Mutating a nanobody against a TfoX C-terminal domain

The target was a TfoX C-terminal domain-containing protein from Pseudomonadota, possibly one domain of a larger chain.

Target sequence: MAAENGRLFPGIGPKSGEMLRAAGITSLPQFRELGSVRAYVMVKRAARENPSLNFKPSLNFLWGLEGLLTGEHWRDIAKNERTSLLLALEEAERNRSSS

The binder was a 123-residue nanobody, starting from this sequence: QVQLVESGGGLVQAGGSLRLSCAASGFTDSIDVMGWYRQAPGKEREFVAAIDWSGGSTYYADSVKGRFTISRDNAKNTVYLQMNSLKPEDTAVYYCAVITYSEGEDPYLRTYWGQGTQVTVSS

Folding the sequences together gives this model.
């Protein structure tokens, strides 16, 4: 009936939605609670742990995830939010090391 | 060989000032961000300040806004942290950080850390 990935995560491509689900993110409310940066890190980890997914998340993917939260276009995010998102990504990746 | 050389730490009385410097060398990729983090005994390393290397926009932790100023000298690949109105709570090892992003075949964020410089603020 409907494109399940696109309907769960409107505004991002079906591959991006697939990768969110592969990382265990299965609803928009869950995604909103996690935020773009944590979701990005979770996808990056899932892709590393399961190479058959054949996905290496770029910063364009991060811009898309942030756009899903804010409604802004990914090009505007890449232009105006790059440094703040890079700082948040550094913190999230530093804090994600297994202990 | 990538190097980050911090200087300017020391002992200072509450209300005093210090200026930290960090010179980066040996980088072949463009630097995206330079900044300062700190770690007090028994606490996690925390963000202090950063500067977007090309555009010069600055970012500060709330605890240091209005007291600390980050600046840069792009020609020398050097970042500075002017610390005014120091409080005992500012006592920590201060680490210089350089953040690069590689868009090559394996795009990812990479962070380089200095060895740290001690700042001690006595009451």
């Amino acid at each position: 009936m409907a494109a399940e990935n696109g309907r769960l995560f409107p505004g991002i491509g079906p591959k991006s939605g697939e990768m969110l689900r592969a990382a265990g993110i299965t609803s928009l409310p869950q995604f909103r609670e996690l935020g773009s940066v944590r979701a990005y890190v979770m996808v990056k980890r899932a892709a590393r742990e399961n190479p058959s997914l054949n996905f290496k998340p770029s910063l364009n993917f991060l811009w898309g995830l942030e756009g899903l939260l804010t409604g802004e276009h990914w090009r505007d995010i890449a232009k105006n939010e790059r440094t703040s998102l890079l700082l948040a990504l550094e913190e999230a990746e530093r804090n994600r090391s297994s202990s | 060989q990538v190097q980050l050389v911090e200087s300017g730490g020391g002992l200072v009385q509450a209300g005093g000032s210090l200026r930290l410097s960090c010179a980066a060398s040996g980088f072949t990729d463009s630097i995206d961000v330079m900044g300062w983090y700190r770690q007090a005994p028994g606490k996690e390393r925390e963000f202090v300040a950063a500067i977007d290397w090309s555009g010069g926009s600055t970012y500060y932790a709330d605890s240091v806004k209005g007291r600390f100023t980050i600046s840069r000298d792009n020609a020398k690949n050097t970042v500075y942290l002017q610390m005014n109105s120091l409080k005992p709570e500012d006592t920590a090892v201060y680490y210089c950080a350089v953040i690069t992003y590689s868009e090559g075949e394996d795009p990812y964020l990479r962070t380089y850390w200095g060895q740290g410089t001690q700042v001690t603020v006595s009451s």

The site lay mainly on the target's helical stretch from R82 to N95 and the loop and helix from K56 to N60. Nanobody positions are numbered sequentially, without an antibody scheme. All structures and outcomes here were computed, and none was measured. Each variant was built on the running best, initially the starting design, and compared with it.

The first variant changed D to R at position 32, P to S at 107 and Y to F at 108. In CDR1, D32 had formed a salt bridge with target R82 and rested on L86, while the CDR3 residues P107 and Y108 had grazed target P57 and K44. Predicted affinity fell sharply, and no reliable pose emerged. Putting arginine opposite arginine plausibly turned attraction into repulsion.

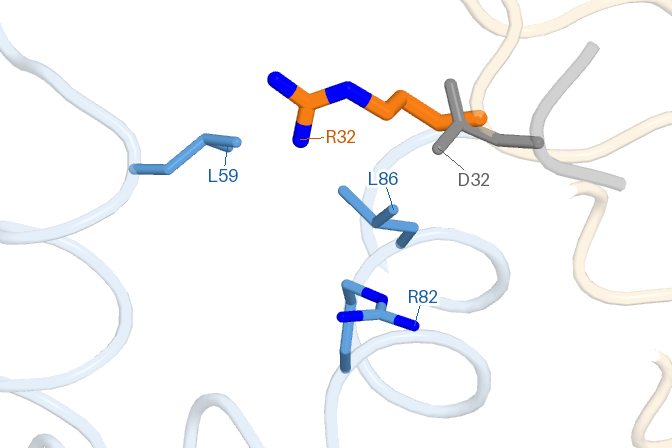
D to R at position 32 near target L59, R82 and L86, with the old side chain gray, the new one orange and target residues blue. Only one of the repeated predictions is pictured each time, with dashes for its possible hydrogen bonds; the text goes by what most predictions agree on, which may be fewer bonds.

Next came D to S at position 32, Y to D at 101 and P to Y at 107. Besides the contacts of D32 and P107, this involved CDR3's Y101, which had lain against target L59 and hydrogen bonded to its backbone. By the model, the variant was far less likely to bind and had no dependable placement. Losing the salt bridge or putting a charge beside leucine could each have been costly.

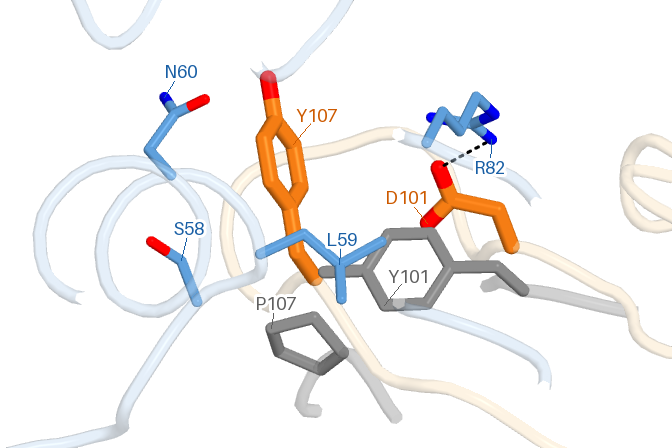
Y to D at position 101 and P to Y at 107, with target S58, L59, N60 and R82.

Another variant combined D to N at position 52, I to Y at 99 and Y to P at 101. D52 in CDR2 had hydrogen bonded to target T83, I99 in CDR3 had touched E90, and Y101 had covered L59. The set was predicted to destabilize the complex severely, leaving the pose uncertain. Proline restricts the backbone and may have distorted CDR3.

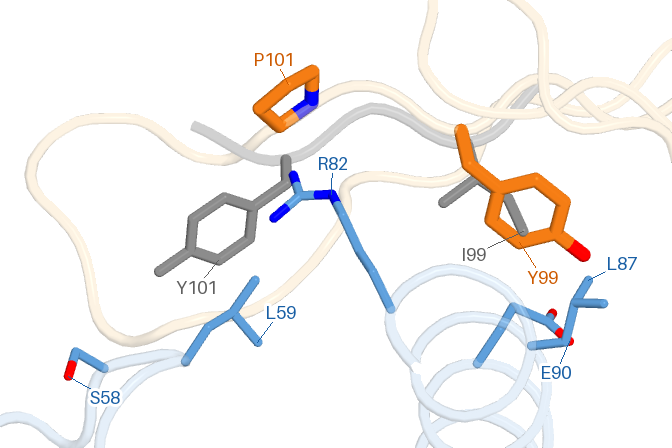
Y to P at position 101 and I to Y at 99, overlaid on the earlier pose with target S58, L59, R82, L87 and E90.

Y to L at position 59 was paired with I to D at 99. The nanobody's Y59, in CDR2, had spread across target T83, S84 and L87, and I99 had met E90. This pair was computed to be highly unfavorable, with no credible docking. Aspartate probably repelled E90, and leucine offered less surface than the ring it replaced.

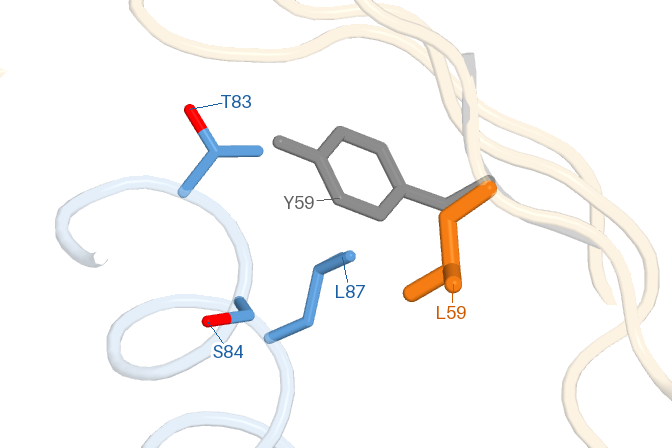
Y to L at position 59, overlaid on the earlier pose with target T83, S84 and L87.

The following variant carried Y to D at position 59, D to L at 106 and P to R at 107. Y59 had covered the patch around target L87, whereas D106 and P107 in CDR3 had only brushed target K56 and P57. The mutations were predicted to impair binding greatly, and the model settled on no pose. A small charged group seemed a poor partner for L87.

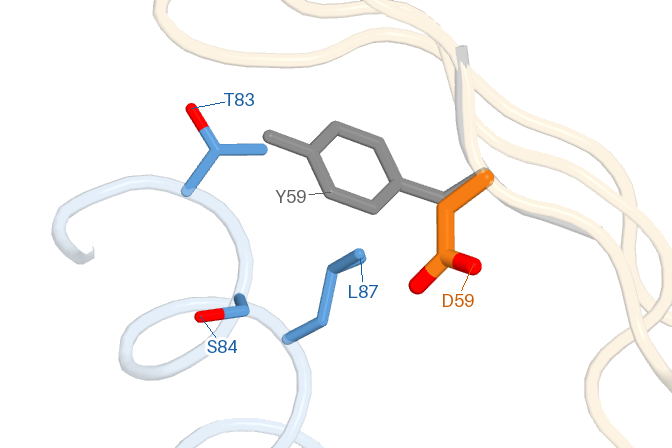
Y to D at position 59, overlaid on the earlier pose with target T83, S84 and L87.

I to T at position 99 then went in with D to M at 106, replacing residues that had touched target E90 and skimmed K56. Predicted affinity dropped steeply, without a trustworthy structure. Those modest contacts hardly explained the loss, although isoleucine might also have supported the base of CDR3.

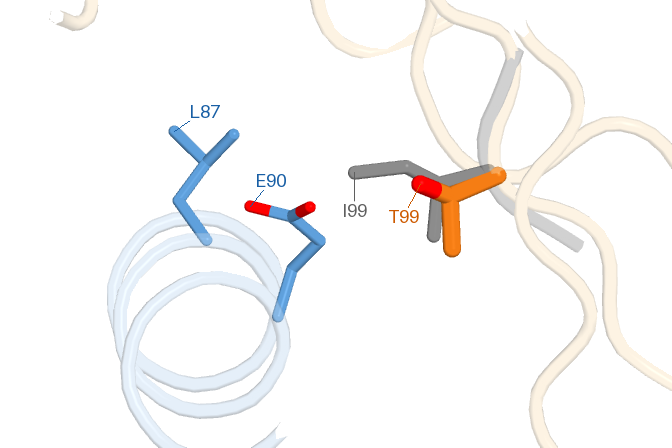
I to T at position 99, overlaid on the earlier pose with target L87 and E90.

Within CDR3, one variant made Y to L at position 101, D to N at 106 and P to E at 107. The old residues had held target L59 and lightly touched K56 and P57, respectively. The model rated it less likely to bind. L101 and E107 both lay against target L59, N106 reached S58, and the nanobody's D52 lost its hydrogen bond to T83. Glutamate beside a hydrophobic residue may have been part of the cost.

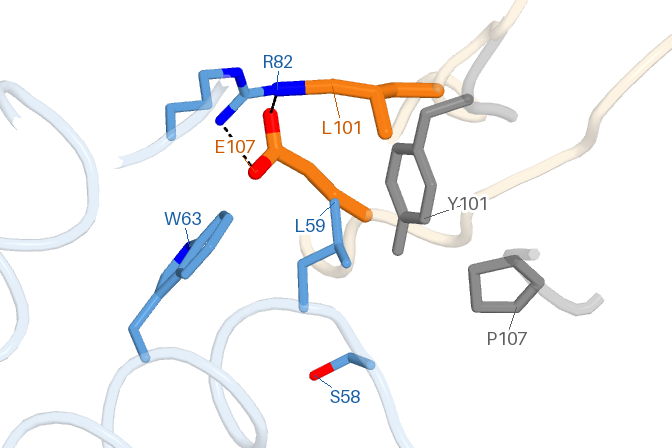
Y to L at position 101 and P to E at 107, with target S58, L59, W63 and R82.

D to I at position 32, V to L at 33 and I to Y at 99 came next. D32 had paired with target R82, its CDR1 neighbor V33 had rested on T83, and I99 had met E90. The combination was computed to be strongly unfavorable and could not be placed reliably. Isoleucine could not replace the salt bridge, and the other substitutions may have added crowding.

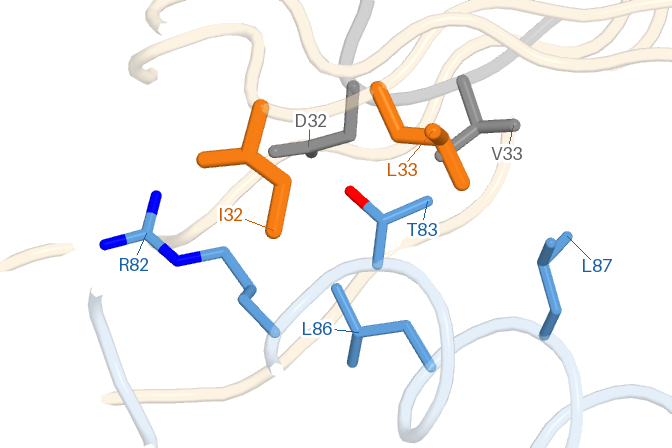
D to I at position 32 and V to L at 33, with target R82, T83, L86 and L87.

Y to D at position 59 was also tried with D to T at 106, altering the contacts with target T83, S84 and L87 and the faint one with K56. This was predicted to destabilize the complex heavily, and no convincing pose remained. The shared aspartate at 59 was a natural suspect, but both variants carrying it also lacked D106.

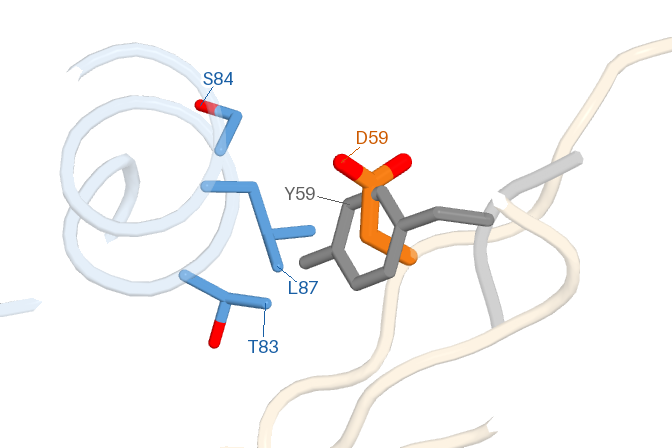
Y to D at position 59, with target T83, S84 and L87.

The next pair was Y to T at position 59 and Y to W at 101. These tyrosines had covered the target's L87 patch and its L59, respectively. Predicted affinity fell. T59 retained only L87, while W101 lay on target S58 and L59 without the backbone hydrogen bond. Nanobody D52 gained a salt bridge to R82 and now bonded to T83 through a backbone contact, but framework Y37 lost its hydrogen bond to E90. The rearrangement apparently did not repay what was lost.

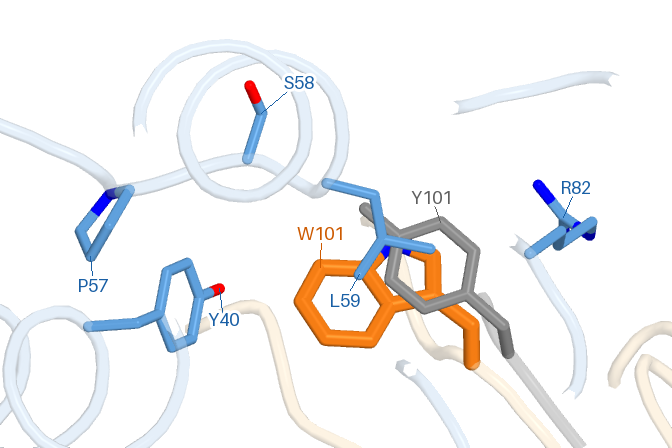
Y to W at position 101, with target Y40, P57, S58, L59 and R82.

D to T at position 52 accompanied Y to S at 101, where the old residues had hydrogen bonded to target T83 and the L59 backbone. The result was much less likely to bind, by the model, and its placement was unresolved. Serine was probably too small and polar to cover L59.

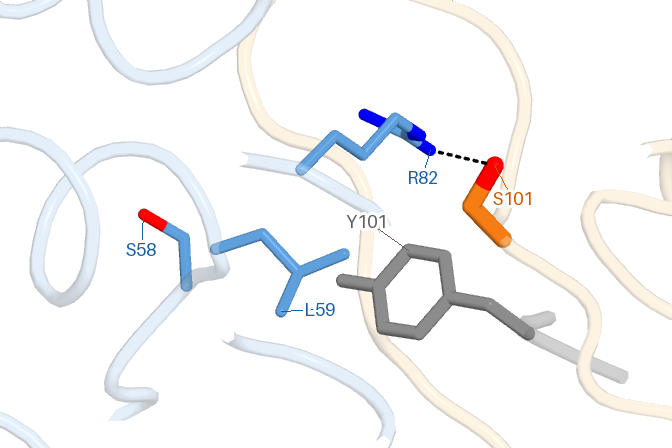
Y to S at position 101, with target S58, L59 and R82.

Another pair was D to L at position 52 and Y to E at 108. D52 had bonded to target T83, and Y108 had barely reached K44. These mutations were predicted to impair binding. L52 leaned on R82 instead of T83, and E108 still only grazed K44, making no salt bridge. New contacts, including a hydrogen bond from nanobody Y101 to target Y40, did not compensate. Leucine may have suited this polar spot poorly.

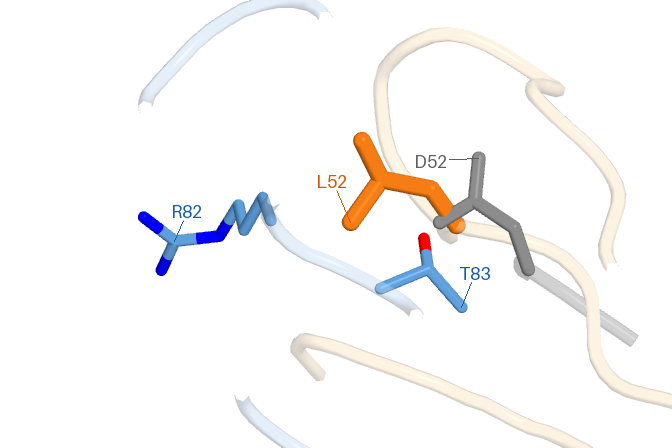
D to L at position 52, with target R82 and T83.

Y to V at position 101 was then combined with D to N at 106. Y101 had packed against and bonded to target L59, and D106 had brushed K56. Predicted affinity rose, and this became the running best. V101 touched both target L59 and L86, and N106 rested on S58. Nanobody P107 now packed against L59 with a backbone-to-backbone hydrogen bond, and E105 made a backbone hydrogen bond with target N60, although the D52 bond to T83 disappeared. The compact valine may have let CDR3 settle closer, but neither mutation was tested alone.

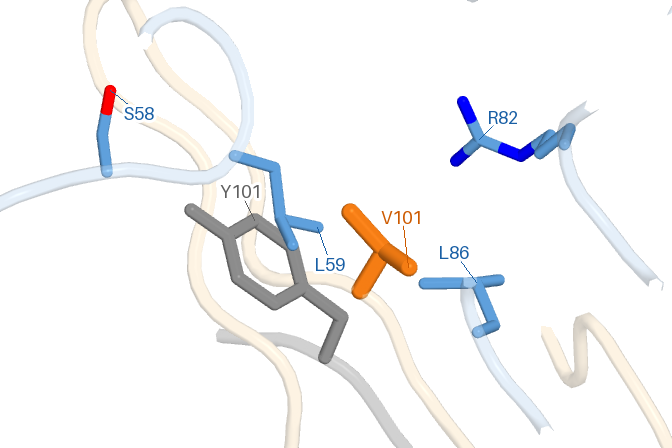
Y to V at position 101, with target S58, L59, R82 and L86.

On that background came V to Y at position 33 and N to Q at 106, whose old side chains had rested on target T83 and S58. They were computed to be very unfavorable. Y33 reached T83, L86 and L87, and Q106 hydrogen bonded to S58, yet nanobody I99, V101 and L109 lost contact with E90, L86 and L89, respectively. The larger side chains may have pushed CDR3 away from the helix.

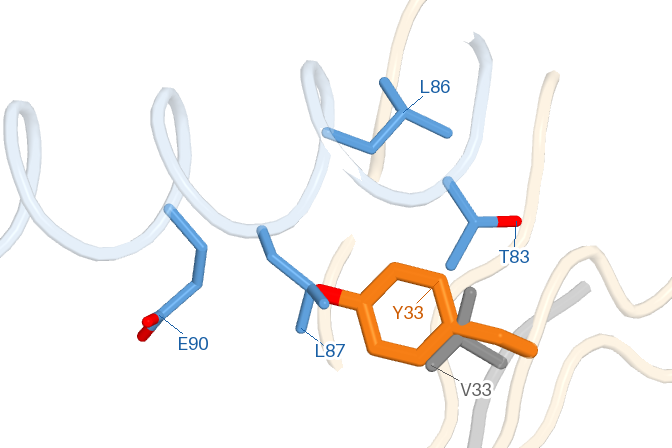
V to Y at position 33, with target T83, L86, L87 and E90.

D to R at position 32 was next paired with Y to I at 59. In the running best, D32 had bridged to target R82, and Y59 had covered T83 and L87. The model found binding far less likely and gave no firm pose. Charge repulsion and reduced coverage were both plausible causes.

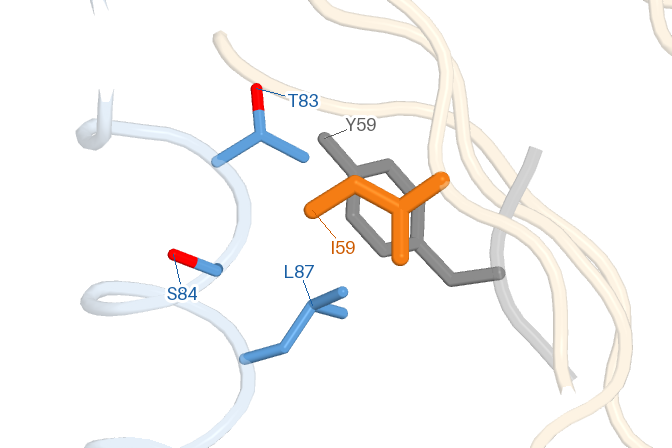
Y to I at position 59, with target T83, S84 and L87.

A further variant had D to N at position 32, Y to G at 59 and Y to R at 108. D32 and Y59 had gripped the helix, while Y108 had by now settled along target K56, P57 and S58, bonding to the K56 backbone. Predicted affinity plunged, with no well-defined complex. Asparagine lacked the charge for R82, glycine left nothing to cover L87, and arginine brought positive charge near K56.

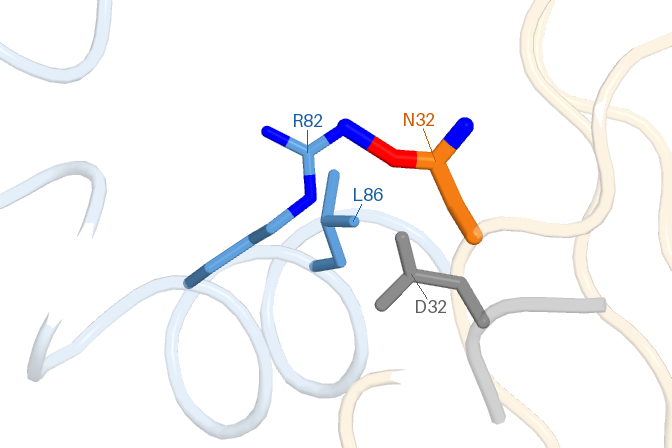
D to N at position 32, with target R82 and L86.

V to N at position 33, V to I at 101 and L to W at 109 followed. V33 had touched target T83, V101 had touched L59 and L86, and L109 in CDR3 had touched L86 and L89. The set was predicted to stabilize the complex and became the running best. N33 stayed on T83, I101 added R82, and W109 spanned L59, L86, L89, E90 and E93. Nanobody D32 gained a hydrogen bond to T83, while Y37 lost its bond to E90 and framework R45 sat near the like-charged target R94. Fuller hydrophobic packing probably outweighed these costs, though no mutation was isolated.

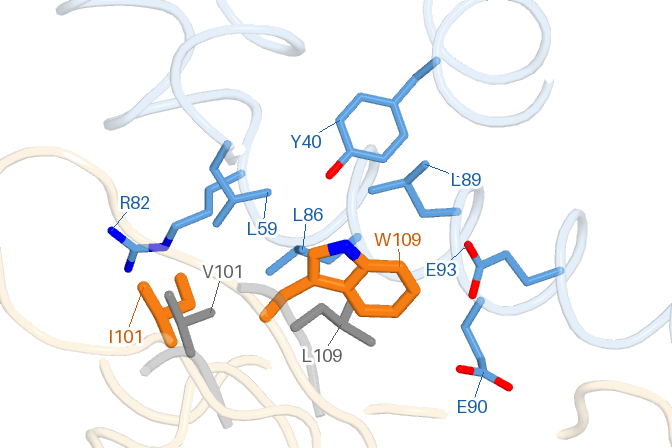
L to W at position 109 and V to I at 101, with target Y40, L59, R82, L86, L89, E90 and E93.

Then came D to I at position 32, E to S at 105 and P to W at 107. D32 had engaged target R82, T83 and L86, while E105 and P107 had made backbone hydrogen bonds with N60 and L59. This was predicted to impair binding drastically, and no secure pose survived. The salt bridge was no longer possible, and replacing proline may have reshaped the loop.

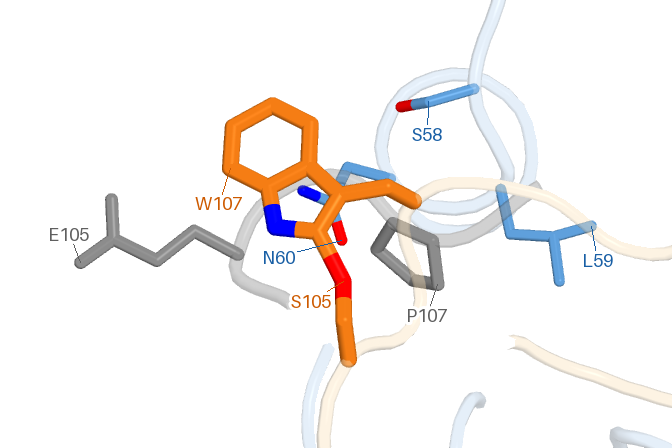
P to W at position 107 and E to S at 105, overlaid on the earlier pose with target S58, L59 and N60.

The best design overall carried V to N at position 33, Y to I at 101, D to N at 106 and L to W at 109. It had a confidently modelled interface and was predicted to be far more likely to bind than the start.

Final sequence: QVQLVESGGGLVQAGGSLRLSCAASGFTDSIDNMGWYRQAPGKEREFVAAIDWSGGSTYYADSVKGRFTISRDNAKNTVYLQMNSLKPEDTAVYYCAVITISEGENPYWRTYWGQGTQVTVSS

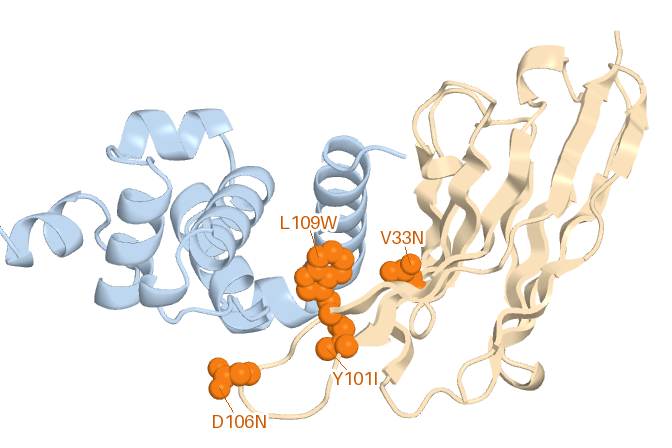
The final complex, with the target pale blue, the nanobody pale orange and side chains that differ from the start as orange spheres.

Overall, the predictions favored hydrophobic coverage of the target's L59, L86 and L89, with valine or isoleucine at nanobody position 101 and, in the best design, tryptophan at 109. They favored aspartate at 32 opposite target R82, tyrosine at 59 over T83, S84 and L87, and isoleucine at 99. Nanobody F47 and A50 also covered L87, and T111 bonded to E90. Along the target's K56 to N60 segment, the best design used the backbone of E105 and P107, with hydrogen bonds from N106 and Y108.

The predictions argued against removing the charge at 32, shrinking 59, replacing I99 or P107, placing a small polar residue or proline at 101, and adding bulk at 33. Because mutations always came in groups, these were patterns across variants rather than proven single-residue effects.